# Designing a minibinder against FliT

The target is the flagellar protein FliT from an unclassified Candidatus Arthromitus, and the sequence used here may represent one domain of it. The binding site is a long, mostly helical surface on which hydrophobic side chains lie among charged and polar ones.

Target sequence: MEELVYNQLKIFKDLTMRIIDAVNFEDTELVLDLMDERQIILNELDGCDKDVLIKCANDLDIIKMDLLLESLMKNKISDIYNEIKNISRERKTVQAYNNNNSSNYSAFVYEV

The starting binder has 84 residues, arranged as three helices with connecting loops.

Starting sequence: MSEEEAAAAAAALSSEEFKKLLEELVEKLKEEGVDDEDIEVFAAIVELASPLVSGTANLLKTGQVPDEYTSNEEFKAIVRAFLQ

The two are predicted to dock like this:
């Protein structure tokens, strides 16, 4: 039982390390796939003895690893915040340009 | 530092801190005039990040794992579309 929990949490830790790398490489699909794999491990551990879980998590330094991921995600949230502002600003610029042109009456000259 | 204290600190940091961060940034995006659709995408991304960290702390404290982010395929699809 304890060995099973330890092995599953070891896989969880490895998945967390791979998520951190995938975030740094900006591989969004890999991040989401790894999150799904990590959730499967958590679901398999649901209802396990809490004392065993805590012991194994401490032996593997899992809390420290999760804090590193949290810090990385906060940085990415800040980056995404700025990107959303840029996309919104660019969209409004395009919309303003298109609105000015929507009633546009074209005058053109044929040259022979 | 005790094992339980470390787990409690991680849970408090991830859950409440992400909620406060989301609220602050959403208000700033509204003040900047960002459309509600873009704010919804941003909120989905922040909500997805919260279960990454809080899932472990909740498991260690309660022996239960929240299912909310596994059932949020709709939000995951929004995040996937935006981050591409």
């Amino acid at each position: 039982m304890e060995e099973l929990v330890y092995n599953q949490l070891k896989i969880f830790k490895d998945l967390t390390m791979r998520i951190i790398d995938a975030v740094n490489f900006e591989d969004t699909e890999l991040v989401l796939d790894l999150m799904d794999e990590r959730q499967i491990i958590l679901n398999e551990l649901d209802g396990c003895d809490k004392d065993v879980l805590i012991k194994c998590a401490n032996d593997l330094d899992i809390i420290k690893m999760d804090l590193l991921l949290e810090s990385l995600m906060k940085n990415k949230i800040s980056d995404i915040y700025n990107e959303i502002k840029n996309i919104s600003r660019e969209r409004k610029t395009v919309q303003a340009y298109n609105n000015n042109n929507s009633s546009n009456y074209s005058a053109f000259v044929y040259e022979v | 530092m005790s094992e339980e204290e470390a787990a409690a600190a991680a849970a408090a940091l991830s859950s409440e801190e992400f909620k406060k961060l989301l609220e602050e940034l959403v208000e700033k995006l509204k003040e900047e005039g960002v459309d509600d659709e873009d704010i919804e995408v941003f909120a989905a991304i922040v909500e997805l990040a919260s279960p990454l960290v809080s899932g472990t702390a909740n498991l260690l404290k309660t022996g239960q794992v929240p299912d909310e982010y596994t059932s949020n395929e709709e939000f995951k699809a929004i995040v996937r579309a935006f981050l591409q």

All structures and binding effects here are computed, not measured, and may be mistaken. In each round, a script mutates the running best, and the variant replaces it only if predicted to bind better.

## Round 1: E32D

The predicted binding outcome for E32D, with the starting design as the point of comparison, is a wash. In helix 1, the binder's E32 rests against target K85. The shorter aspartate gives up that contact and forms a backbone hydrogen bond to target K92, while binder L21 loses touch with target I77. These changes may roughly cancel, and E32 stays.

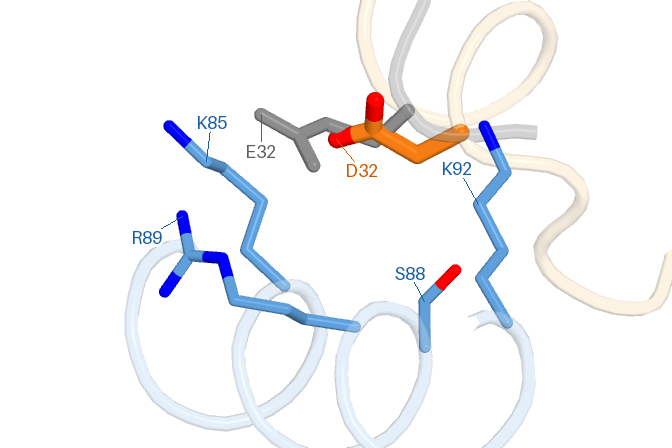
E32D is shown near target K85, S88, R89 and K92, with the old side chain in gray, the new one in orange and target residues in blue. Each close-up shows one of several predicted models, with close polar atoms joined by dashes; only those that persist from model to model count as bonds in the text.

## Round 2: F42S

Were the binder to take on F42S, the predicted result would be a loss of binding. The binder's F42, in helix 2, sits against a hydrophobic patch formed by target I77, I80, Y81 and I84. The serine variant cannot be placed reliably on the target, so its contacts are unknown. A small, polar side chain probably cannot cover the patch as the ring does. F42 is retained.

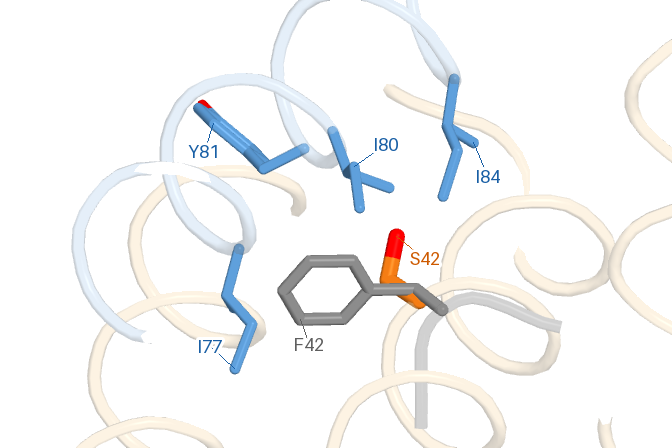
F42S is shown with target I77, I80, Y81 and I84.

## Round 3: K61D

On the matter of K61D, predicted binding is essentially unaffected. The binder's K61, at the end of helix 2, makes a backbone hydrogen bond to target K50. Such a bond might survive a reversal of side-chain charge, but the variant's placement is too uncertain to tell, which also makes this tie weak evidence. K61 stays.

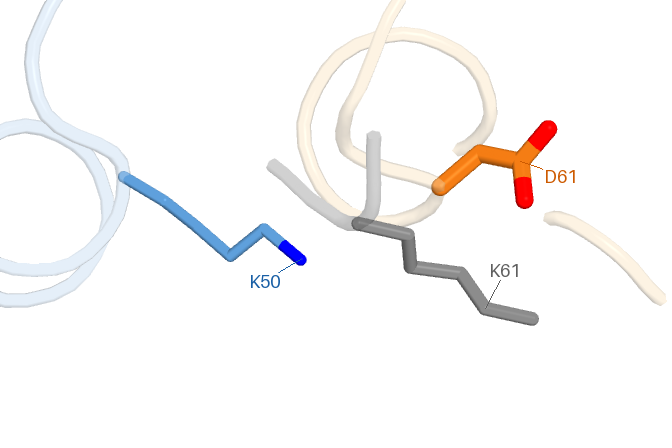
K61D is shown near target K50, with the variant laid onto the earlier design's pose.

## Round 4: L21W

Relative to the running best, L21W is predicted to favor complex formation with the target. The leucine in helix 1 touches target I77, whereas tryptophan reaches both I77 and K74. Neighboring binder L22 also comes against I77. Binder E17 loses its packing and salt bridge with target K74, but escapes the like charge of target E70.

The broad indole ring plausibly helps by covering both the isoleucine and the hydrocarbon stem of the lysine. L21W is carried forward.

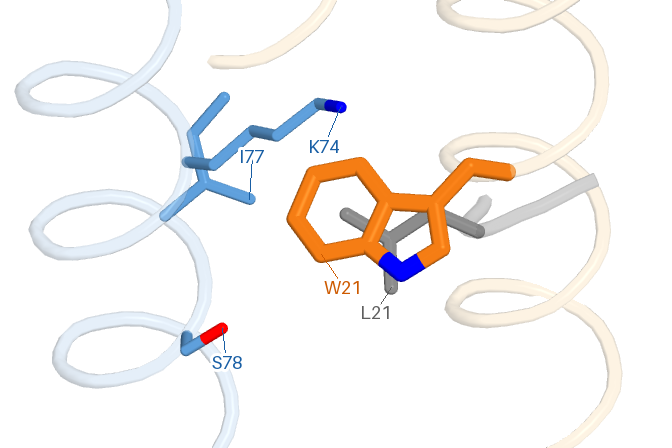
L21W is shown with target K74, I77 and S78.

## Round 5: V53I

The computed binding outcome for V53I, compared with the running best, is a loss. Valine and isoleucine at this helix 2 position both contact target E70 and M73, so the extra carbon finds no new partner. Elsewhere, binder V79 and F82 gain packing, while V65 loses a backbone hydrogen bond to target D46 and R80 stops packing against target E29. The added bulk may disturb the surrounding fit, although the contacts give no clear cause. V53 is kept.

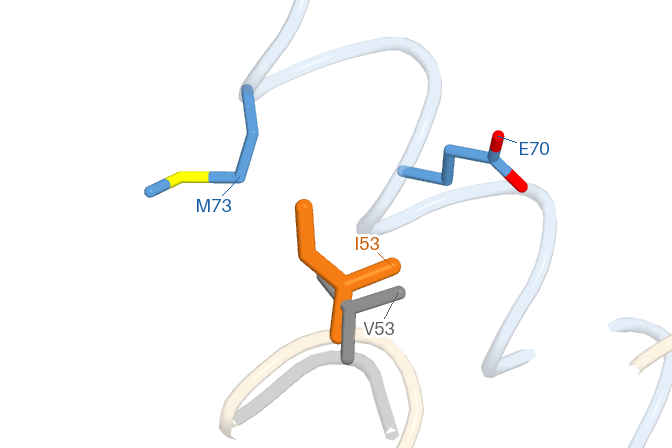
V53I is shown with target E70 and M73.

## Round 6: T56L/E68P

Were the binder to take on T56L/E68P, the expected result would be a large improvement in binding. In helix 2, T56 contacts target F12 and D66 and hydrogen-bonds to the latter. Leucine gives up the bond, keeps both neighbors and adds target I62. In the loop after helix 2, E68 has no lasting partner, whereas proline rests on target N43. Elsewhere, binder F42 loses contact with target I80, and binder E5 approaches the like-charged target D51.

Leucine may suit the hydrophobic surroundings better, and proline may stiffen the loop. Their contributions cannot be separated, and both are carried forward.

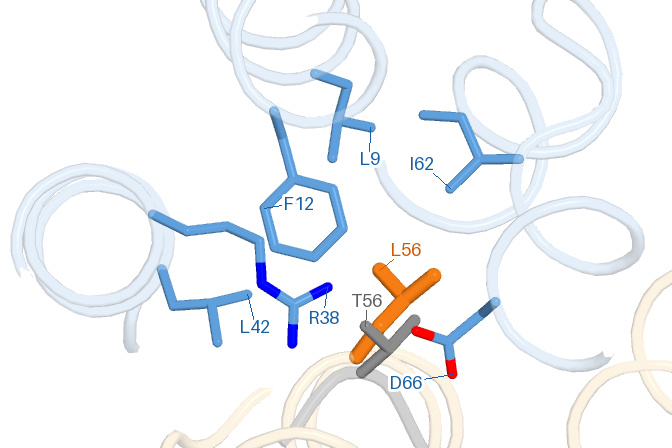
T56L is shown with target L9, F12, R38, L42, I62 and D66.

## Round 7: E5Q/A11H/V65A

On the matter of E5Q/A11H/V65A, computed binding is about the same. In helix 1, Q5 removes the like-charge pairing with target D51 and finds no stable partner. In the same helix, A11 only grazes target I63 and L67, while histidine packs against both and against D66, to which it also hydrogen-bonds. In the loop, A65 preserves valine's contacts with target L42 and D46, including the backbone hydrogen bond.

Binder L52 and L59 also gain packing, so the richer interface does not explain the tie. A gain at one position could mask a cost at another. None of the mutations is kept from this round.

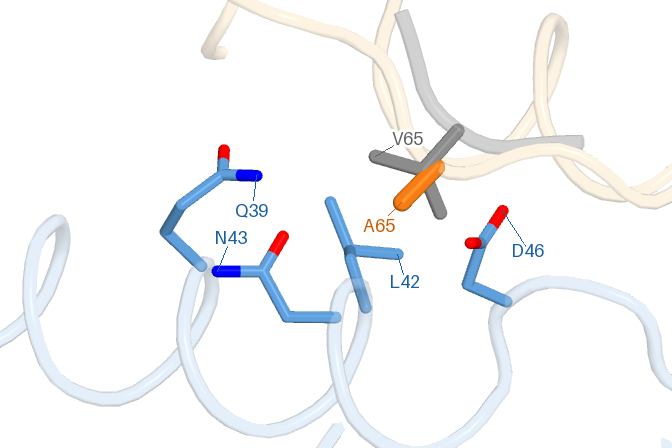
V65A is shown with target Q39, L42, N43 and D46.

## Round 8: G55S

Relative to the running best, G55S is predicted to leave complex formation essentially unchanged. The glycine in helix 2 lies at the fringe of target L42, and serine brushes both L42 and R38. Binder L52 gains contact with target I19. There appears to be room for a small side chain here, but serine finds no hydrogen-bond partner on the target. G55 stays.

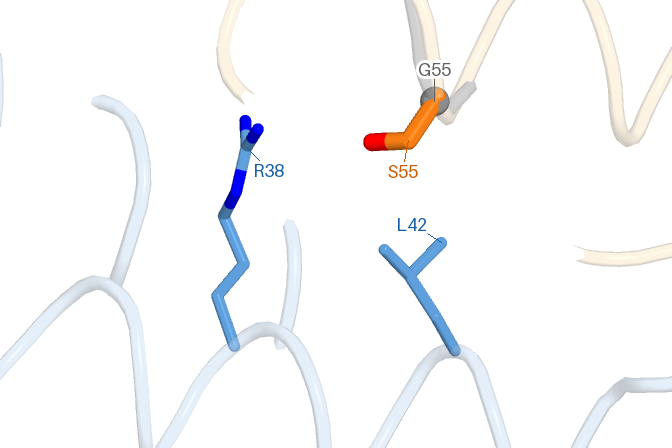
G55S is shown with target R38 and L42.

## Round 9: L25Y/R80L

The predicted binding outcome for L25Y/R80L, set against the running best, is a large loss. In helix 1, tyrosine keeps leucine's contact with target Y81 and adds S78. In helix 3, R80 lies against target E29 and L32 and forms a salt bridge with E29. Its replacement touches target T28 and L32 but cannot pair with the acid. Binder V53 also loses contact with target M73.

The missing salt bridge is a plausible cause, but the bulkier tyrosine could also be responsible. Both mutations are discarded.

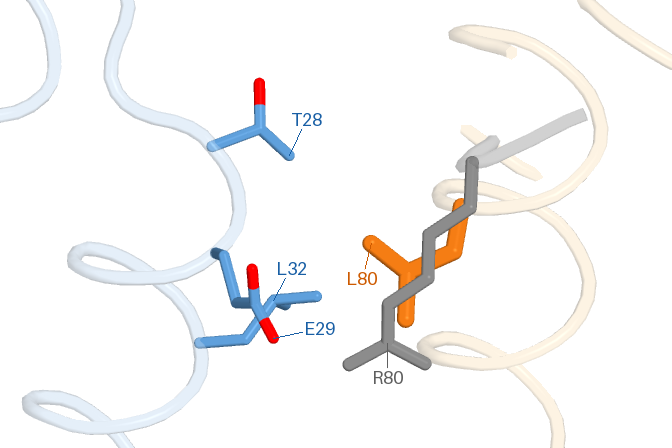
R80L is shown with target T28, E29 and L32.

## Round 10: A11H/S15A/F82Y

Were the binder to take on A11H/S15A/F82Y, the modelled result would be an improvement in binding. H11 again replaces a glancing contact with packing on target I63, D66 and L67 and a hydrogen bond to D66. Farther along helix 1, residue 15 only skims target E70 as either serine or alanine. In helix 3, F82 packs against target I87, whereas tyrosine lightly touches I84 and I87. Binder F42 regains target I80.

Histidine makes the most visible addition, yet it made the same contacts in round 7 without a net gain. Alanine's preference for helices may also contribute. Credit belongs to the combination, which becomes the running best.

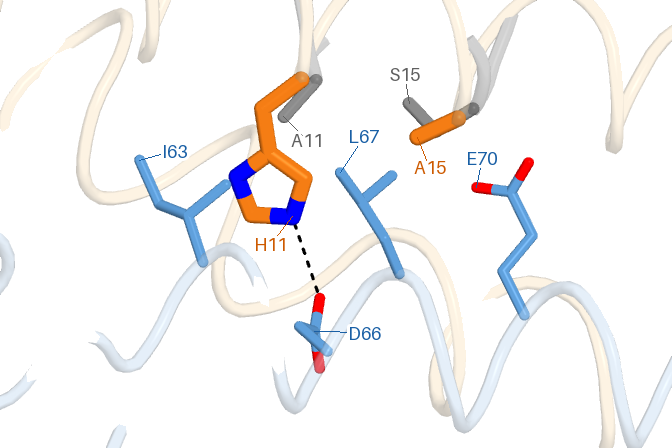
A11H and S15A are shown with target I63, D66, L67 and E70.

## Round 11: L22R/V53G/L83R

On the matter of L22R/V53G/L83R, predicted binding suffers badly. In helix 1, arginine loses the contact that L22 makes with target I77. In helix 2, glycine loses valine's hold on target M73 and scarcely reaches E70. In helix 3, R83 replaces leucine's packing on target T28 with a hydrogen bond. Binder F18, L48 and Y69 gain contacts, while P68 loses a backbone hydrogen bond to target N43.

Stripping away hydrophobic packing probably contributes, and glycine may also loosen the helix. No single mutation can be blamed, and all are rejected.

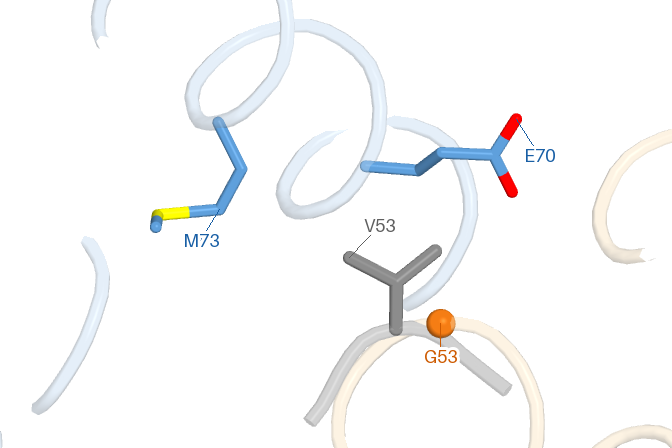
V53G is shown with target E70 and M73.

## Round 12: L48E

Relative to the running best, L48E is predicted to strongly disfavor complex formation. The binder's L48, in helix 2, packs against target M35, which glutamate hardly touches. The likely penalty is twofold: hydrophobic contact is lost, and a carboxylate that prefers water is placed beside a nonpolar surface. L48 is retained.

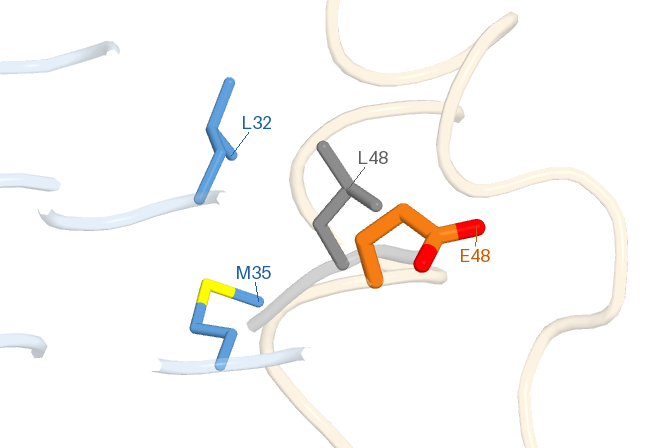
L48E is shown with target L32 and M35.

## Round 13: I45F

The expected binding outcome for I45F, with the running best as the reference, is a gain. Both side chains reach from helix 2 to target I80. With phenylalanine present, binder V41 also contacts target I84, A49 contacts target I77, and Y82 hydrogen-bonds to target E83. The ring may fill the space more completely and help seat its neighbors against the target helix. I45F is carried forward.

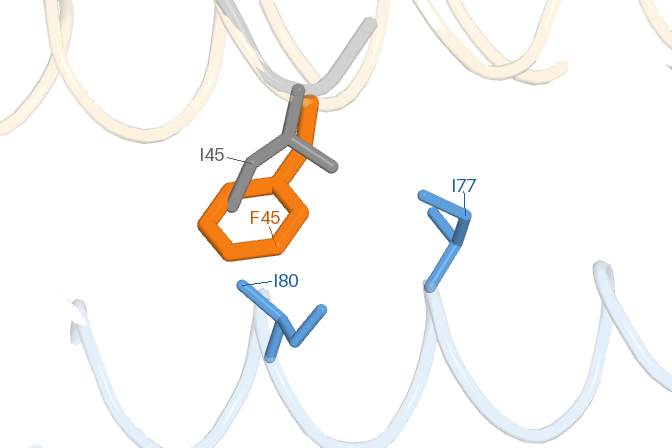
I45F is shown with target I77 and I80.

## Round 14: E5M

Were the binder to take on E5M, the predicted result would be no appreciable change in binding. Methionine removes the negative charge near target D51 but makes only passing contact with target I54. Together with the tie for the E5Q-containing variant in round 7, this suggests that the repulsion costs little, perhaps because water screens it at this end of helix 1. E5 stays.

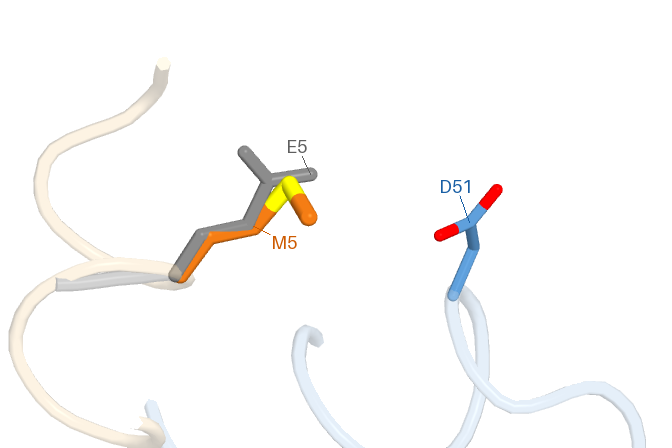
E5M is shown near target D51.

## Round 15: V65W

On the matter of V65W, modelled binding suffers severely. The loop valine packs against target L42 and D46 and makes a backbone hydrogen bond to D46. Tryptophan extends the packing to target L45 and L53, but the hydrogen bond disappears and the binder shifts on the target. Binder L13, F18 and L48 pick up contacts, while E4 leaves target N58 and H11 leaves target I63.

Alanine preserved the backbone bond in round 7, so this position seems to accept small side chains and to accommodate a large one only by moving the binder. V65 is kept.

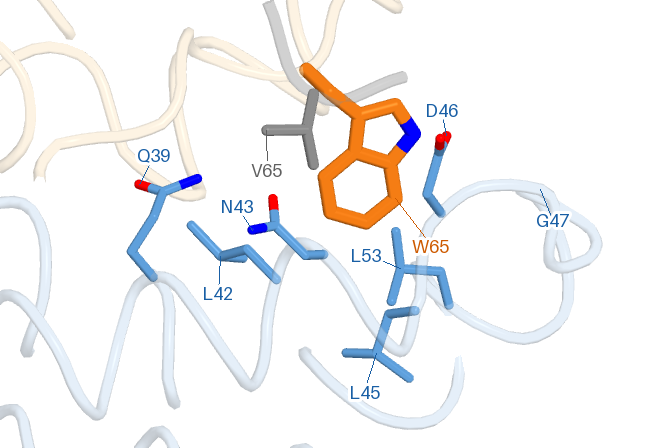
V65W is shown with target Q39, L42, N43, L45, D46, G47 and L53.

## Round 16: K76Y

Relative to the running best, K76Y is predicted to disfavor complex formation. In helix 3, K76 lays its hydrocarbon stem against target L32 and forms a salt bridge with target D36. Tyrosine packs against both and hydrogen-bonds to D36, and binder A8 gains contact with target I54. The neutral hydroxyl is probably a poor substitute for a positive charge, especially with binder E73 also near D36. K76 stays.

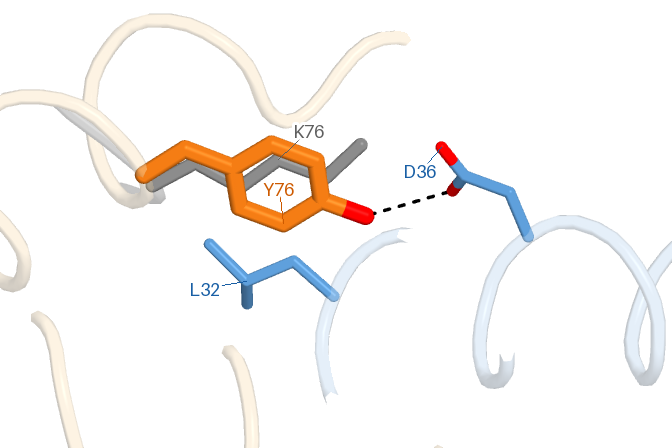
K76Y is shown with target L32 and D36.

## Round 17: L60I

The computed binding outcome for L60I, compared with the running best, is a wash. Late in helix 2, L60 nestles among target L53, I54, A57 and I63. Isoleucine makes only light contact with target K50, I54, A57 and I63. The looser packing does not explain the tie, though retaining a hydrophobic side chain of the same size may be enough. L60 is kept.

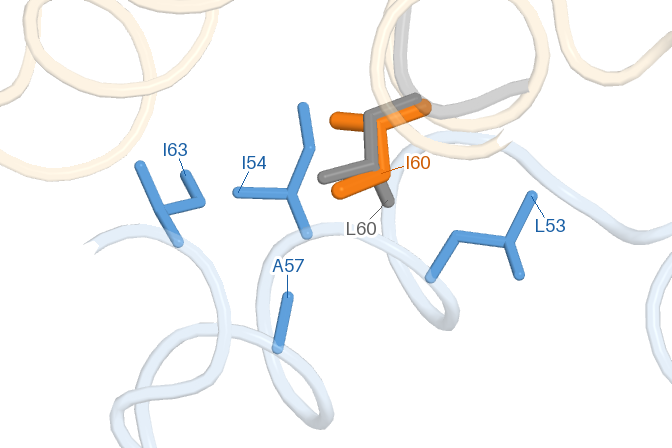
L60I is shown with target L53, I54, A57 and I63.

## The resulting design

The best design overall is the one from round 13, carrying A11H/S15A/L21W/I45F/T56L/E68P/F82Y. It is predicted to bind far better than the starting design, and its interface is modelled with confidence.

Final sequence: MSEEEAAAAAHALSAEEFKKWLEELVEKLKEEGVDDEDIEVFAAFVELASPLVSGLANLLKTGQVPDPYTSNEEFKAIVRAYLQ

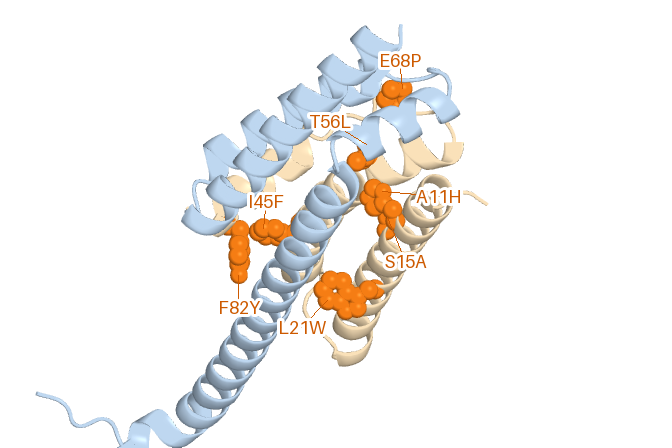
The final complex is shown with the target in pale blue, the binder in pale orange and the side chains that differ from the start as orange spheres.

## What FliT wants from a binder

The predictions favor broad hydrophobic coverage of the target helix running from M73 to I84. Aromatic side chains suit binder positions 21, 42 and 45, with W21 and F45 each improving predicted binding on its own. Along helix 2, the models also favor leucine at 48 against target M35 and valine at 53 against target E70 and M73. L56, beside target F12 and I62, is supported jointly with P68. Likewise, H11, which bonds to target D66, is supported only together with A15 and Y82.

The favored polar contacts include the salt bridge from binder K76 to target D36 and, less certainly, that from binder R80 to target E29. Binder position 65 appears to need a small side chain that leaves its backbone bond to target D46 intact. Binder positions 5, 32, 55 and 60 tolerate the substitutions tried, with no predicted benefit.

The predictions argue against polar or charged replacements at binder positions 42 and 48, extra bulk at 53 and 65, and loss of the positive charge at 76. Larger side chains are favored only where they appear to fit without displacing the binder from the target.